Editing an antibody Fv against an ArsR-type helix-turn-helix protein

The target is an HTH arsR-type domain-containing protein from Candidatus Micrarchaeota, or possibly one domain of it. The site is mostly helical, with adjoining loops and a little strand.

Target sequence: MDSFSLFSALGDRTRFELVLALAKGEKCACELPAIVGRAQPTVSLQLKRLVEAGVLSSRKDGRKVLYRLSSVRVRAVLKAAGAIS

Starting Fv: VH: DVQLQESGPSLVKPSQTLSLTCSVTGDSINSGASSWIRKFPGNRLEYMGYVNLFGSEGYNPSLKSRISITRDTSKNQYYLDLNSVTTEDTATYYCANFGYIYWGQGTLVTVSA VL: DIVLTQSPATLSVTPGNSVSLSCRASQSVDILLHWYQQKSHESPRLLIKYADERVSGIPSRFSGSGSGTDFTLSINSVETEDFGMYFCQQLYSEIPTFGGGTKLEIK

Predicted complex (target, then binder):
Amino acid sequence: MDSFSLFSALGDRTRFELVLALAKGEKCACELPAIVGRAQPTVSLQLKRLVEAGVLSSRKDGRKVLYRLSSVRVRAVLKAAGAIS
Amino acid sequence: DVQLQESGPSLVKPSQTLSLTCSVTGDSINSGASSWIRKFPGNRLEYMGYVNLFGSEGYNPSLKSRISITRDTSKNQYYLDLNSVTTEDTATYYCANFGYIYWGQGTLVTVSA
Amino acid sequence: DIVLTQSPATLSVTPGNSVSLSCRASQSVDILLHWYQQKSHESPRLLIKYADERVSGIPSRFSGSGSGTDFTLSINSVETEDFGMYFCQQLYSEIPTFGGGTKLEIK
């Protein structure tokens, strides 16, 4: 994942909030609408885009899809930007 | 563990602003979105709105022009302001953390002259 | 808005018997449905999250099932402390909505 793709993926308010929520740990797609305050279809679309950009990874767990930050690099960029501690 | 408690007036006159506080103990309000819900006479529940841990907010369209939900992370509190109340706003008001199951005990607010 | 229809409105049961409560959504909410209990003079208590996931501390006699539009809360061997109101809530839309409730009362 190149740096431009990373910053381009983070350049949307919804995607940024989803990434920040997932910086606290792996979460089900089902949990994320309540955290960011958007409808499930909107959140699902943005999660797909974040996976395609290499920012997030996903796995199935029964009926749920779990998402996480794909690498320590993503976390390190967020920390350097002051978005997380 | 996590406890939420509503506080504010129990009686408000029509046309005034209803202002309530939710005090949270046992966890930070930064752990998830902070919401207000009300229960009308007759057991109908209505989601009013939220403020999330990033400062984004959203409101039920039926209340959009009258409602404001804000927070103070240093006090671990969040607030409801509902402007221009009428008797139809008489309800029990709850604060809740929707991500994680915690509700306050509720406070009955009566709107009457 | 997504409408949740709960049935029956009132359910009378003798302690020790089992019951099922229905919640039907006007459109699919996937698994994004919660079940709450509210006893007289208390706040709502979440029992089941995401259709079938029992919350820590909730007795195993409570269980949930369903997806899409049809959901069921089951209570095996109802106890006297279980009487009260039960609500379902969808979290699929931006503005969550609640069902009208089912009152569980002693027969």

Numbering is sequential along each chain. Antibody residues carry VH or VL, and the others are the target's. All structures and binding effects here are computed, not measured.

At the outset, VH lies against Arg13, Glu17, Leu20, Lys24 and the stretch from Ile35 to Gly37. VL covers Cys30, Glu31, Gln40 and Pro41 and forms salt bridges with Arg63 and Lys64. Each variant is made from, and compared with, the best design so far, the parent sequence.

Per the model, VH Ser31Leu + VH Ser56Asn + VH Tyr100Met + VL Glu53Asp probably lowers affinity. In the parent sequence, VH Ser56 hydrogen-bonds to Glu17 and VL Glu53 pairs with Lys64, while VH Ser31 grazes Lys24 and VH Tyr100 has no stable contact. A shorter acid might struggle to reach Lys64, but the variant cannot be placed reliably, so the cause stays open.

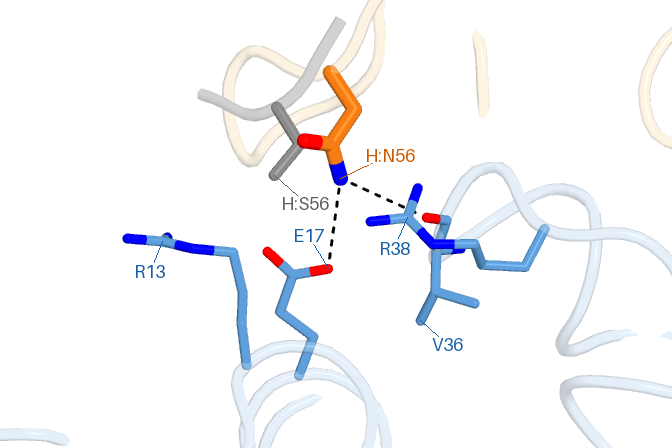
VH Ser56Asn near Arg13, Glu17, Val36 and Arg38, with the old side chain gray, the new one orange and target residues blue. In every panel, a dashed line is a polar contact in that particular model; a bond that most other predictions lack is treated as absent in the text.

With VH Ser31Tyr, predicted binding is about the same. The serine in CDR-H1 only brushes Lys24, and the ring only brushes Lys24 and Ile35. There seems to be room for bulk here, but little reward.

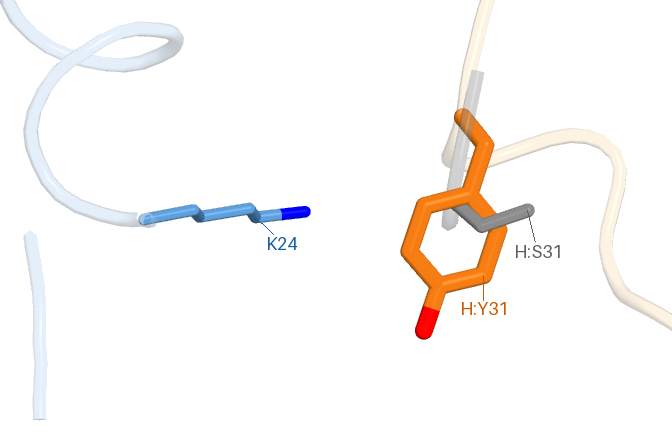
VH Ser31Tyr beside Lys24.

I read VH Ser31Gln + VH Phe54His as a loss for predicted binding. VH Phe54 in CDR-H2 rests against Glu17 and Leu20, with its backbone bonded to Arg13. A smaller, more polar ring may suit that leucine less well, though the variant's placement is too uncertain to separate the edits.

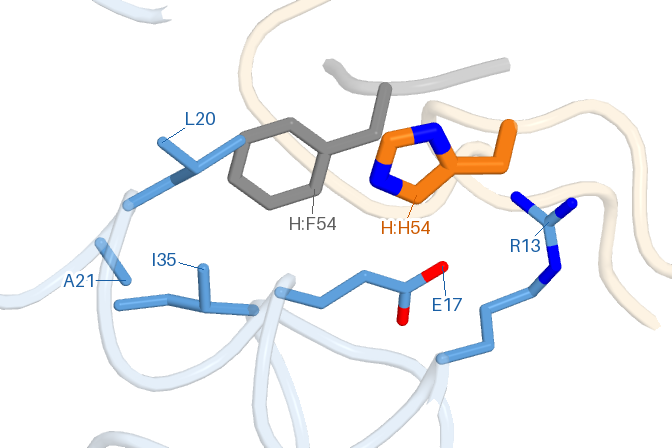
VH Phe54His among Arg13, Glu17, Leu20, Ala21 and Ile35.

VH Tyr50Gly + VL Tyr92Pro is expected to reduce affinity sharply. VH Tyr50 covers Gly37 and bonds to its backbone, while VL Tyr92 lies against Gln40 and Pro41 and pairs backbone to backbone with Gln40. No dependable complex emerges, plausibly because both rings go and proline has no amide hydrogen to donate.

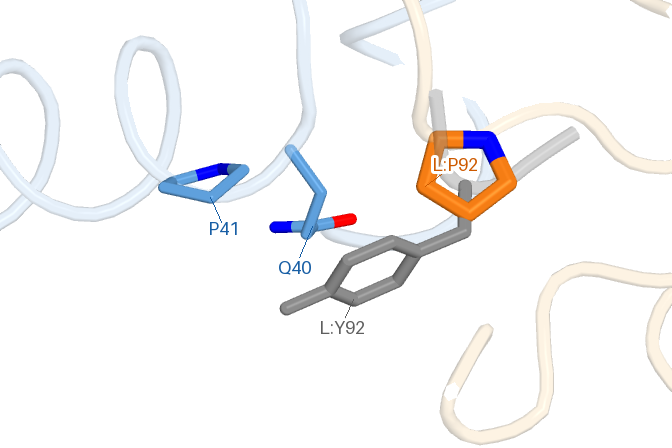
VL Tyr92Pro beside Gln40 and Pro41.

For VH Ala33Leu + VH Phe98Gly, modelled binding improves. The alanine in CDR-H1 hardly reaches Ala34 and Ile35, whereas leucine settles against both and against Gly37. VH position 98 has no stable contact either way, and VL Tyr50 comes off Lys64. Filling a nonpolar gap is the likely explanation, although neither edit is tested alone. Both enter the parent sequence.

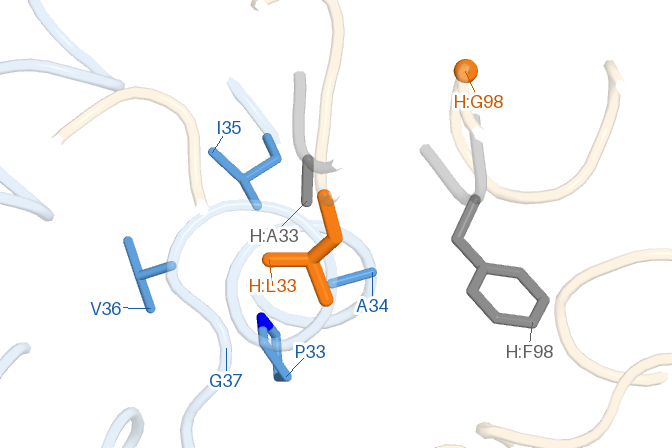
VH Ala33Leu + VH Phe98Gly with the stretch from Pro33 to Gly37.

As modelled, VL Leu32Asn is a gain for binding. The leucine in CDR-L1 leans on Cys30 and Gln40, and asparagine trades that packing for a hydrogen bond to Gln40. The glutamine apparently prefers a polar partner of about the same size. This edit is carried forward.

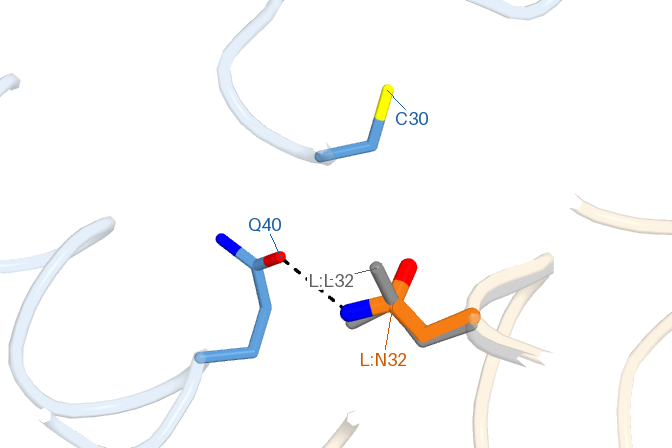
VL Leu32Asn with Cys30 and Gln40.

Per the model, VH Ser31Lys + VL Leu91Arg + VL Ser93Asn + VL Glu94Asp probably lowers affinity a great deal. In CDR-L3, the shortened VL Asp94 bonds to the Ala39 backbone but leaves Arg38. The new lysine and arginine bring charge without a partner, and VL Asn93 merely skims Ala39. VL Ile31 also loses Lys64, and the VL Gly66 backbone loses Arg63, so the damage may be distributed.

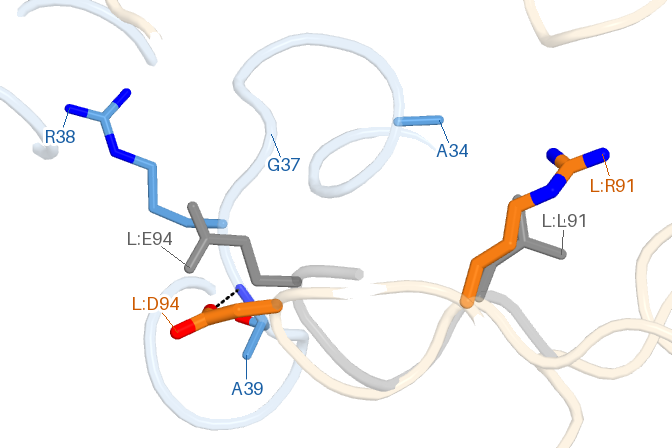
VL Glu94Asp + VL Leu91Arg near Ala34, Gly37, Arg38 and Ala39.

With VH Tyr50Phe + VL Asn32Gly + VL Tyr92Asn + VL Ser93Tyr, computed binding suffers badly. VH Phe50 still covers Gly37 but has no hydroxyl for its backbone. VL Gly32 abandons Gln40, and VL Asn92 keeps the backbone bond to that glutamine without packing against it. New contact between VL Tyr93 and Pro41 seems poor compensation.

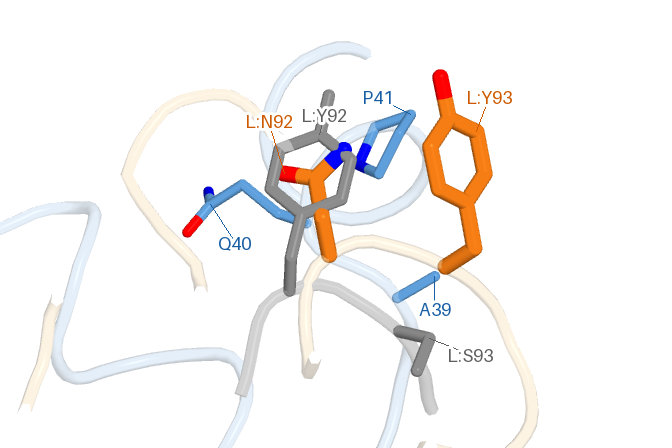
VL Tyr92Asn + VL Ser93Tyr along Ala39, Gln40 and Pro41.

I read VH Tyr50Phe + VH Asn52Phe + VL Leu91Ile + VL Ser93Gly as a large predicted loss. The bond to Gly37 goes again, along with those from VH Asn52 to Glu17 and the Val36 backbone. VH Phe52 lies against Glu17, Ile35 and Val36, probably covering polar groups it cannot satisfy. The edited VL positions remain marginal, though VL Glu94 leaves Arg38 and Ala39.

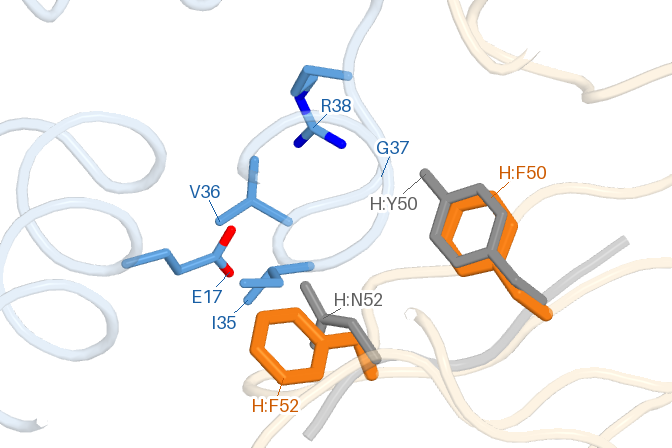
VH Asn52Phe + VH Tyr50Phe with Glu17 and the stretch from Ile35 to Arg38.

VH Tyr100Phe + VL Asn32Leu + VL Val55Leu + VL Leu91Val is expected to weaken binding markedly. Restoring leucine at VL position 32 swaps the Gln40 hydrogen bond back for packing against Cys30 and Gln40. That reverses an earlier gain and is my main suspect, since the other edited positions touch the target lightly or not at all.

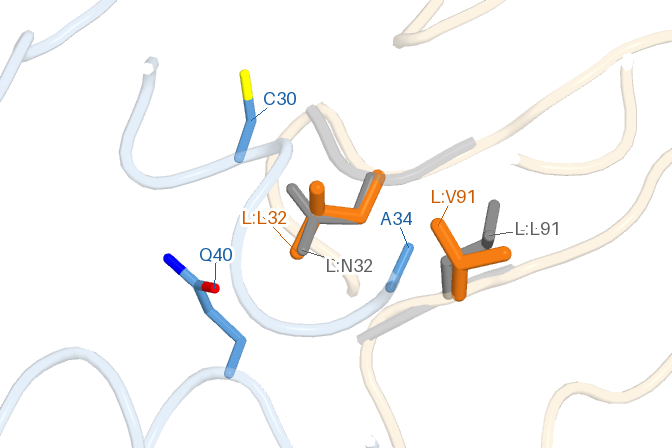
VL Asn32Leu + VL Leu91Val near Cys30, Ala34 and Gln40.

For VH Ser31Gln + VH Phe54Asn + VH Tyr100Trp + VL Leu91Tyr, predicted binding declines. VH Asn54 bonds to Glu17 but gives up Leu20, while VH Ser56 loses its own bond to Glu17. VL Tyr91 now rests on Ala34, and VH Gln31 and VH Trp100 make only glancing contact. Uncovering Leu20 may cost more than these additions return.

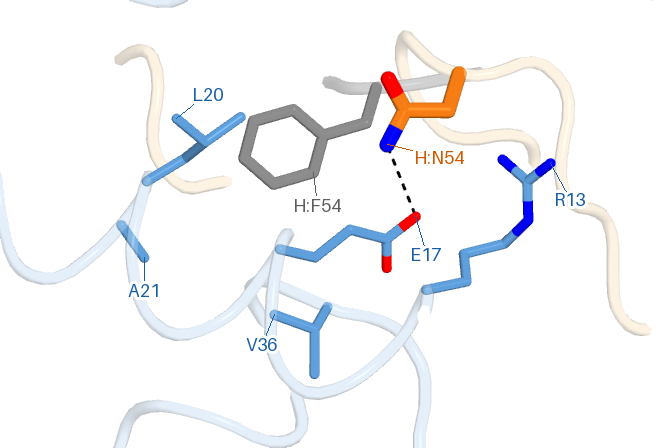
VH Phe54Asn among Arg13, Glu17, Leu20, Ala21 and Val36.

As modelled, VH Leu33Phe + VH Phe54Ser + VL Glu53Met + VL Tyr92Glu is a heavy loss for binding. It removes the rings that meet Leu20 and Pro41, neutralizes the partner of Lys64, and enlarges the residue facing Ala34 and Ile35. Any of these could matter, and the complex is too poorly defined to say which.

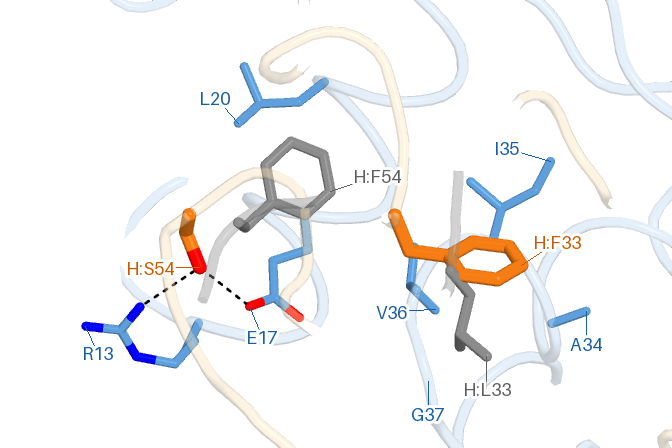
VH Leu33Phe + VH Phe54Ser with Arg13, Glu17, Leu20 and the stretch from Ala34 to Gly37.

Per the model, VL Asp30Glu probably leaves affinity much as it is. The aspartate in CDR-L1 has no lasting contact, and the longer glutamate only just reaches Gln40. VL Glu94 slips off Ala39 at no evident cost. The parent sequence stands.

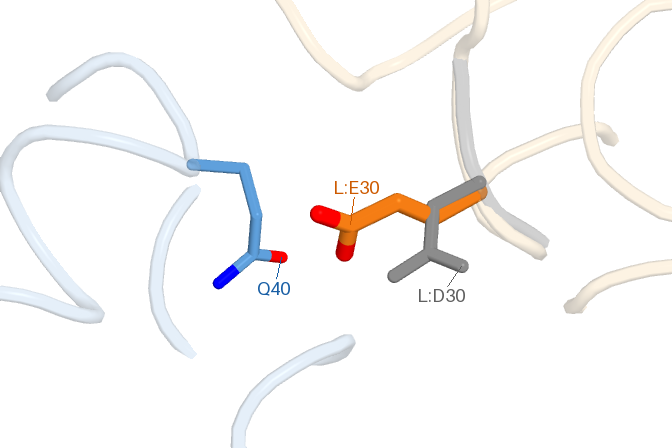
VL Asp30Glu near Gln40.

With VH Ile101Lys + VL Asn32Tyr, computed binding suffers. VH position 101 stays clear of the target. Tyrosine, like leucine before it, lies against Cys30 and Gln40 without the hydrogen bond, and neighboring VL Ile31 loses Cys30 and Lys64. This fits a preference for a compact polar residue, though the lysine could act indirectly.

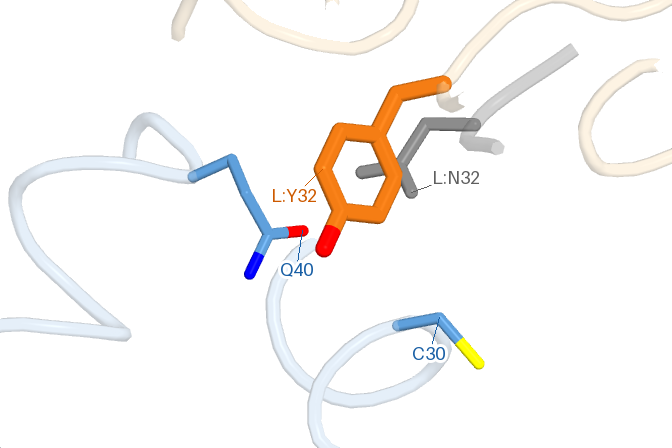
VL Asn32Tyr with Cys30 and Gln40.

I read VH Leu33Ile + VH Ser56Leu + VL Glu53Arg + VL Ser93Tyr as a large loss for predicted binding. VH Ile33 keeps Ala34 and Ile35, and VL Tyr93 only skims Ala39. VH Leu56 trades the Glu17 bond for contact with Arg13. The likeliest trouble is VL Arg53 in CDR-L2, which replaces a salt bridge with a positive charge beside Lys64.

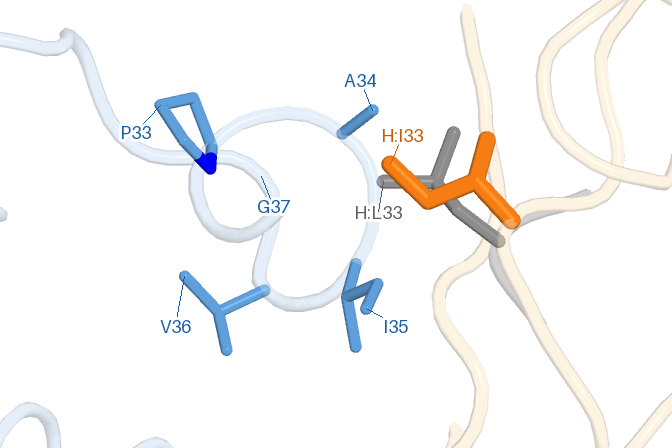
VH Leu33Ile against the stretch from Pro33 to Gly37.

VH Tyr100Phe on its own is expected to leave affinity about unchanged. The tyrosine in CDR-H3 grazes Ala34, and phenylalanine has no lasting contact. The hydroxyl looks dispensable, so this edit probably contributes little to the earlier loss that includes it.

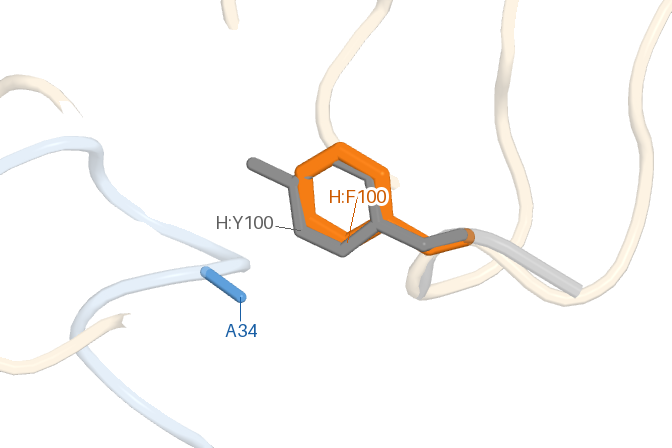
VH Tyr100Phe near Ala34.

For VH Ser31Asn + VH Leu53Pro + VL Asp30Glu + VL Leu91Val, modelled binding improves. VH Asn31 bonds to Lys24, which the serine in the parent sequence does not hold, and the VH Asn30 backbone regains that lysine. VH Pro53 keeps the contact with Ile35 and may stiffen CDR-H2, while VH Leu33 extends to Val36 and VL Tyr50 bonds to the Cys30 backbone. VL Glu30, neutral alone, and VL Val91 just brush Gln40 and Pro33, respectively. I suspect the VH edits, though neither is isolated. All four are carried forward.

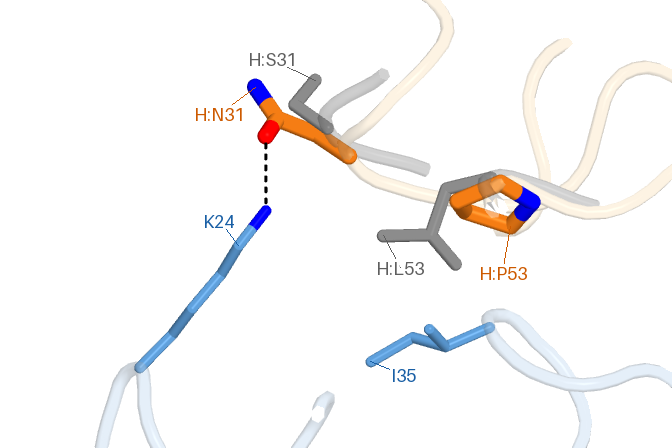
VH Leu53Pro + VH Ser31Asn with Lys24 and Ile35.

As modelled, VH Ser56Lys + VL Glu94Gln makes little difference to binding. The lysine gives up the Glu17 bond and lies against the similarly charged Arg13. The glutamine leaves Arg38 and Ala39 and bonds to the Gly37 backbone. The contacts do not explain this tolerance well, but the serine's bond is apparently not essential. Neither edit is kept.

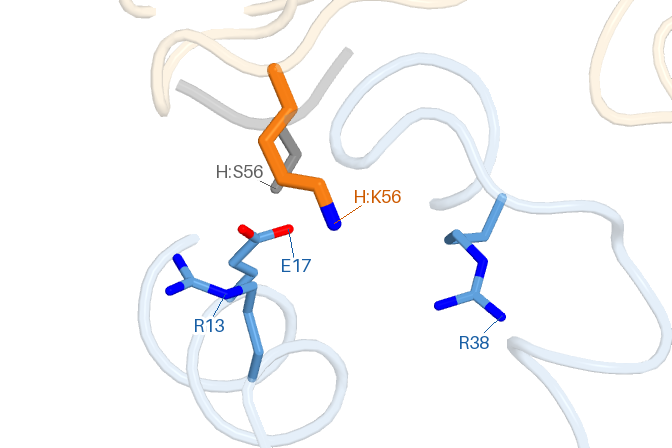
VH Ser56Lys among Arg13, Glu17 and Arg38.

The best design carries VH Ser31Asn + VH Ala33Leu + VH Leu53Pro + VH Phe98Gly + VL Asp30Glu + VL Leu32Asn + VL Leu91Val. It is predicted to bind far better than the starting Fv, with a confidently modelled interface.

Final Fv: VH: DVQLQESGPSLVKPSQTLSLTCSVTGDSINNGLSSWIRKFPGNRLEYMGYVNPFGSEGYNPSLKSRISITRDTSKNQYYLDLNSVTTEDTATYYCANGGYIYWGQGTLVTVSA VL: DIVLTQSPATLSVTPGNSVSLSCRASQSVEINLHWYQQKSHESPRLLIKYADERVSGIPSRFSGSGSGTDFTLSINSVETEDFGMYFCQQVYSEIPTFGGGTKLEIK

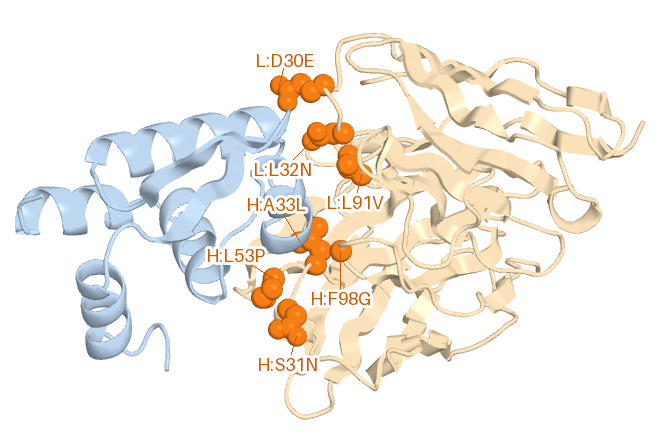
The final complex, with the target pale blue, the Fv pale orange and side chains that differ from the start as orange spheres.

The predictions favor nonpolar cover for the target's hydrophobic patches: leucine at VH 33 over Ala34 to Gly37, proline at VH 53 against Ile35, and phenylalanine at VH 54 against Leu20. Around these they favor short amides, with asparagine at VH 31 for Lys24, at VH 52 for Glu17 and the Val36 backbone, and at VL 32 for Gln40. Tyrosines at VH 50, VL 50 and VL 92 combine packing with hydrogen bonds to the target's backbone, and acids at VL 52 and VL 53 meet Arg63 and Lys64.

They disfavor replacing the amides at VH 52 and VL 32 with hydrophobic bulk, stripping the rings from VH 50, VH 54 or VL 92, and putting positive charge opposite Lys64, although most of that evidence comes from combined edits. VH 56, VH 100 and VL 30 appear more forgiving. The best-supported single preference is a small hydrogen-bonding side chain facing Gln40.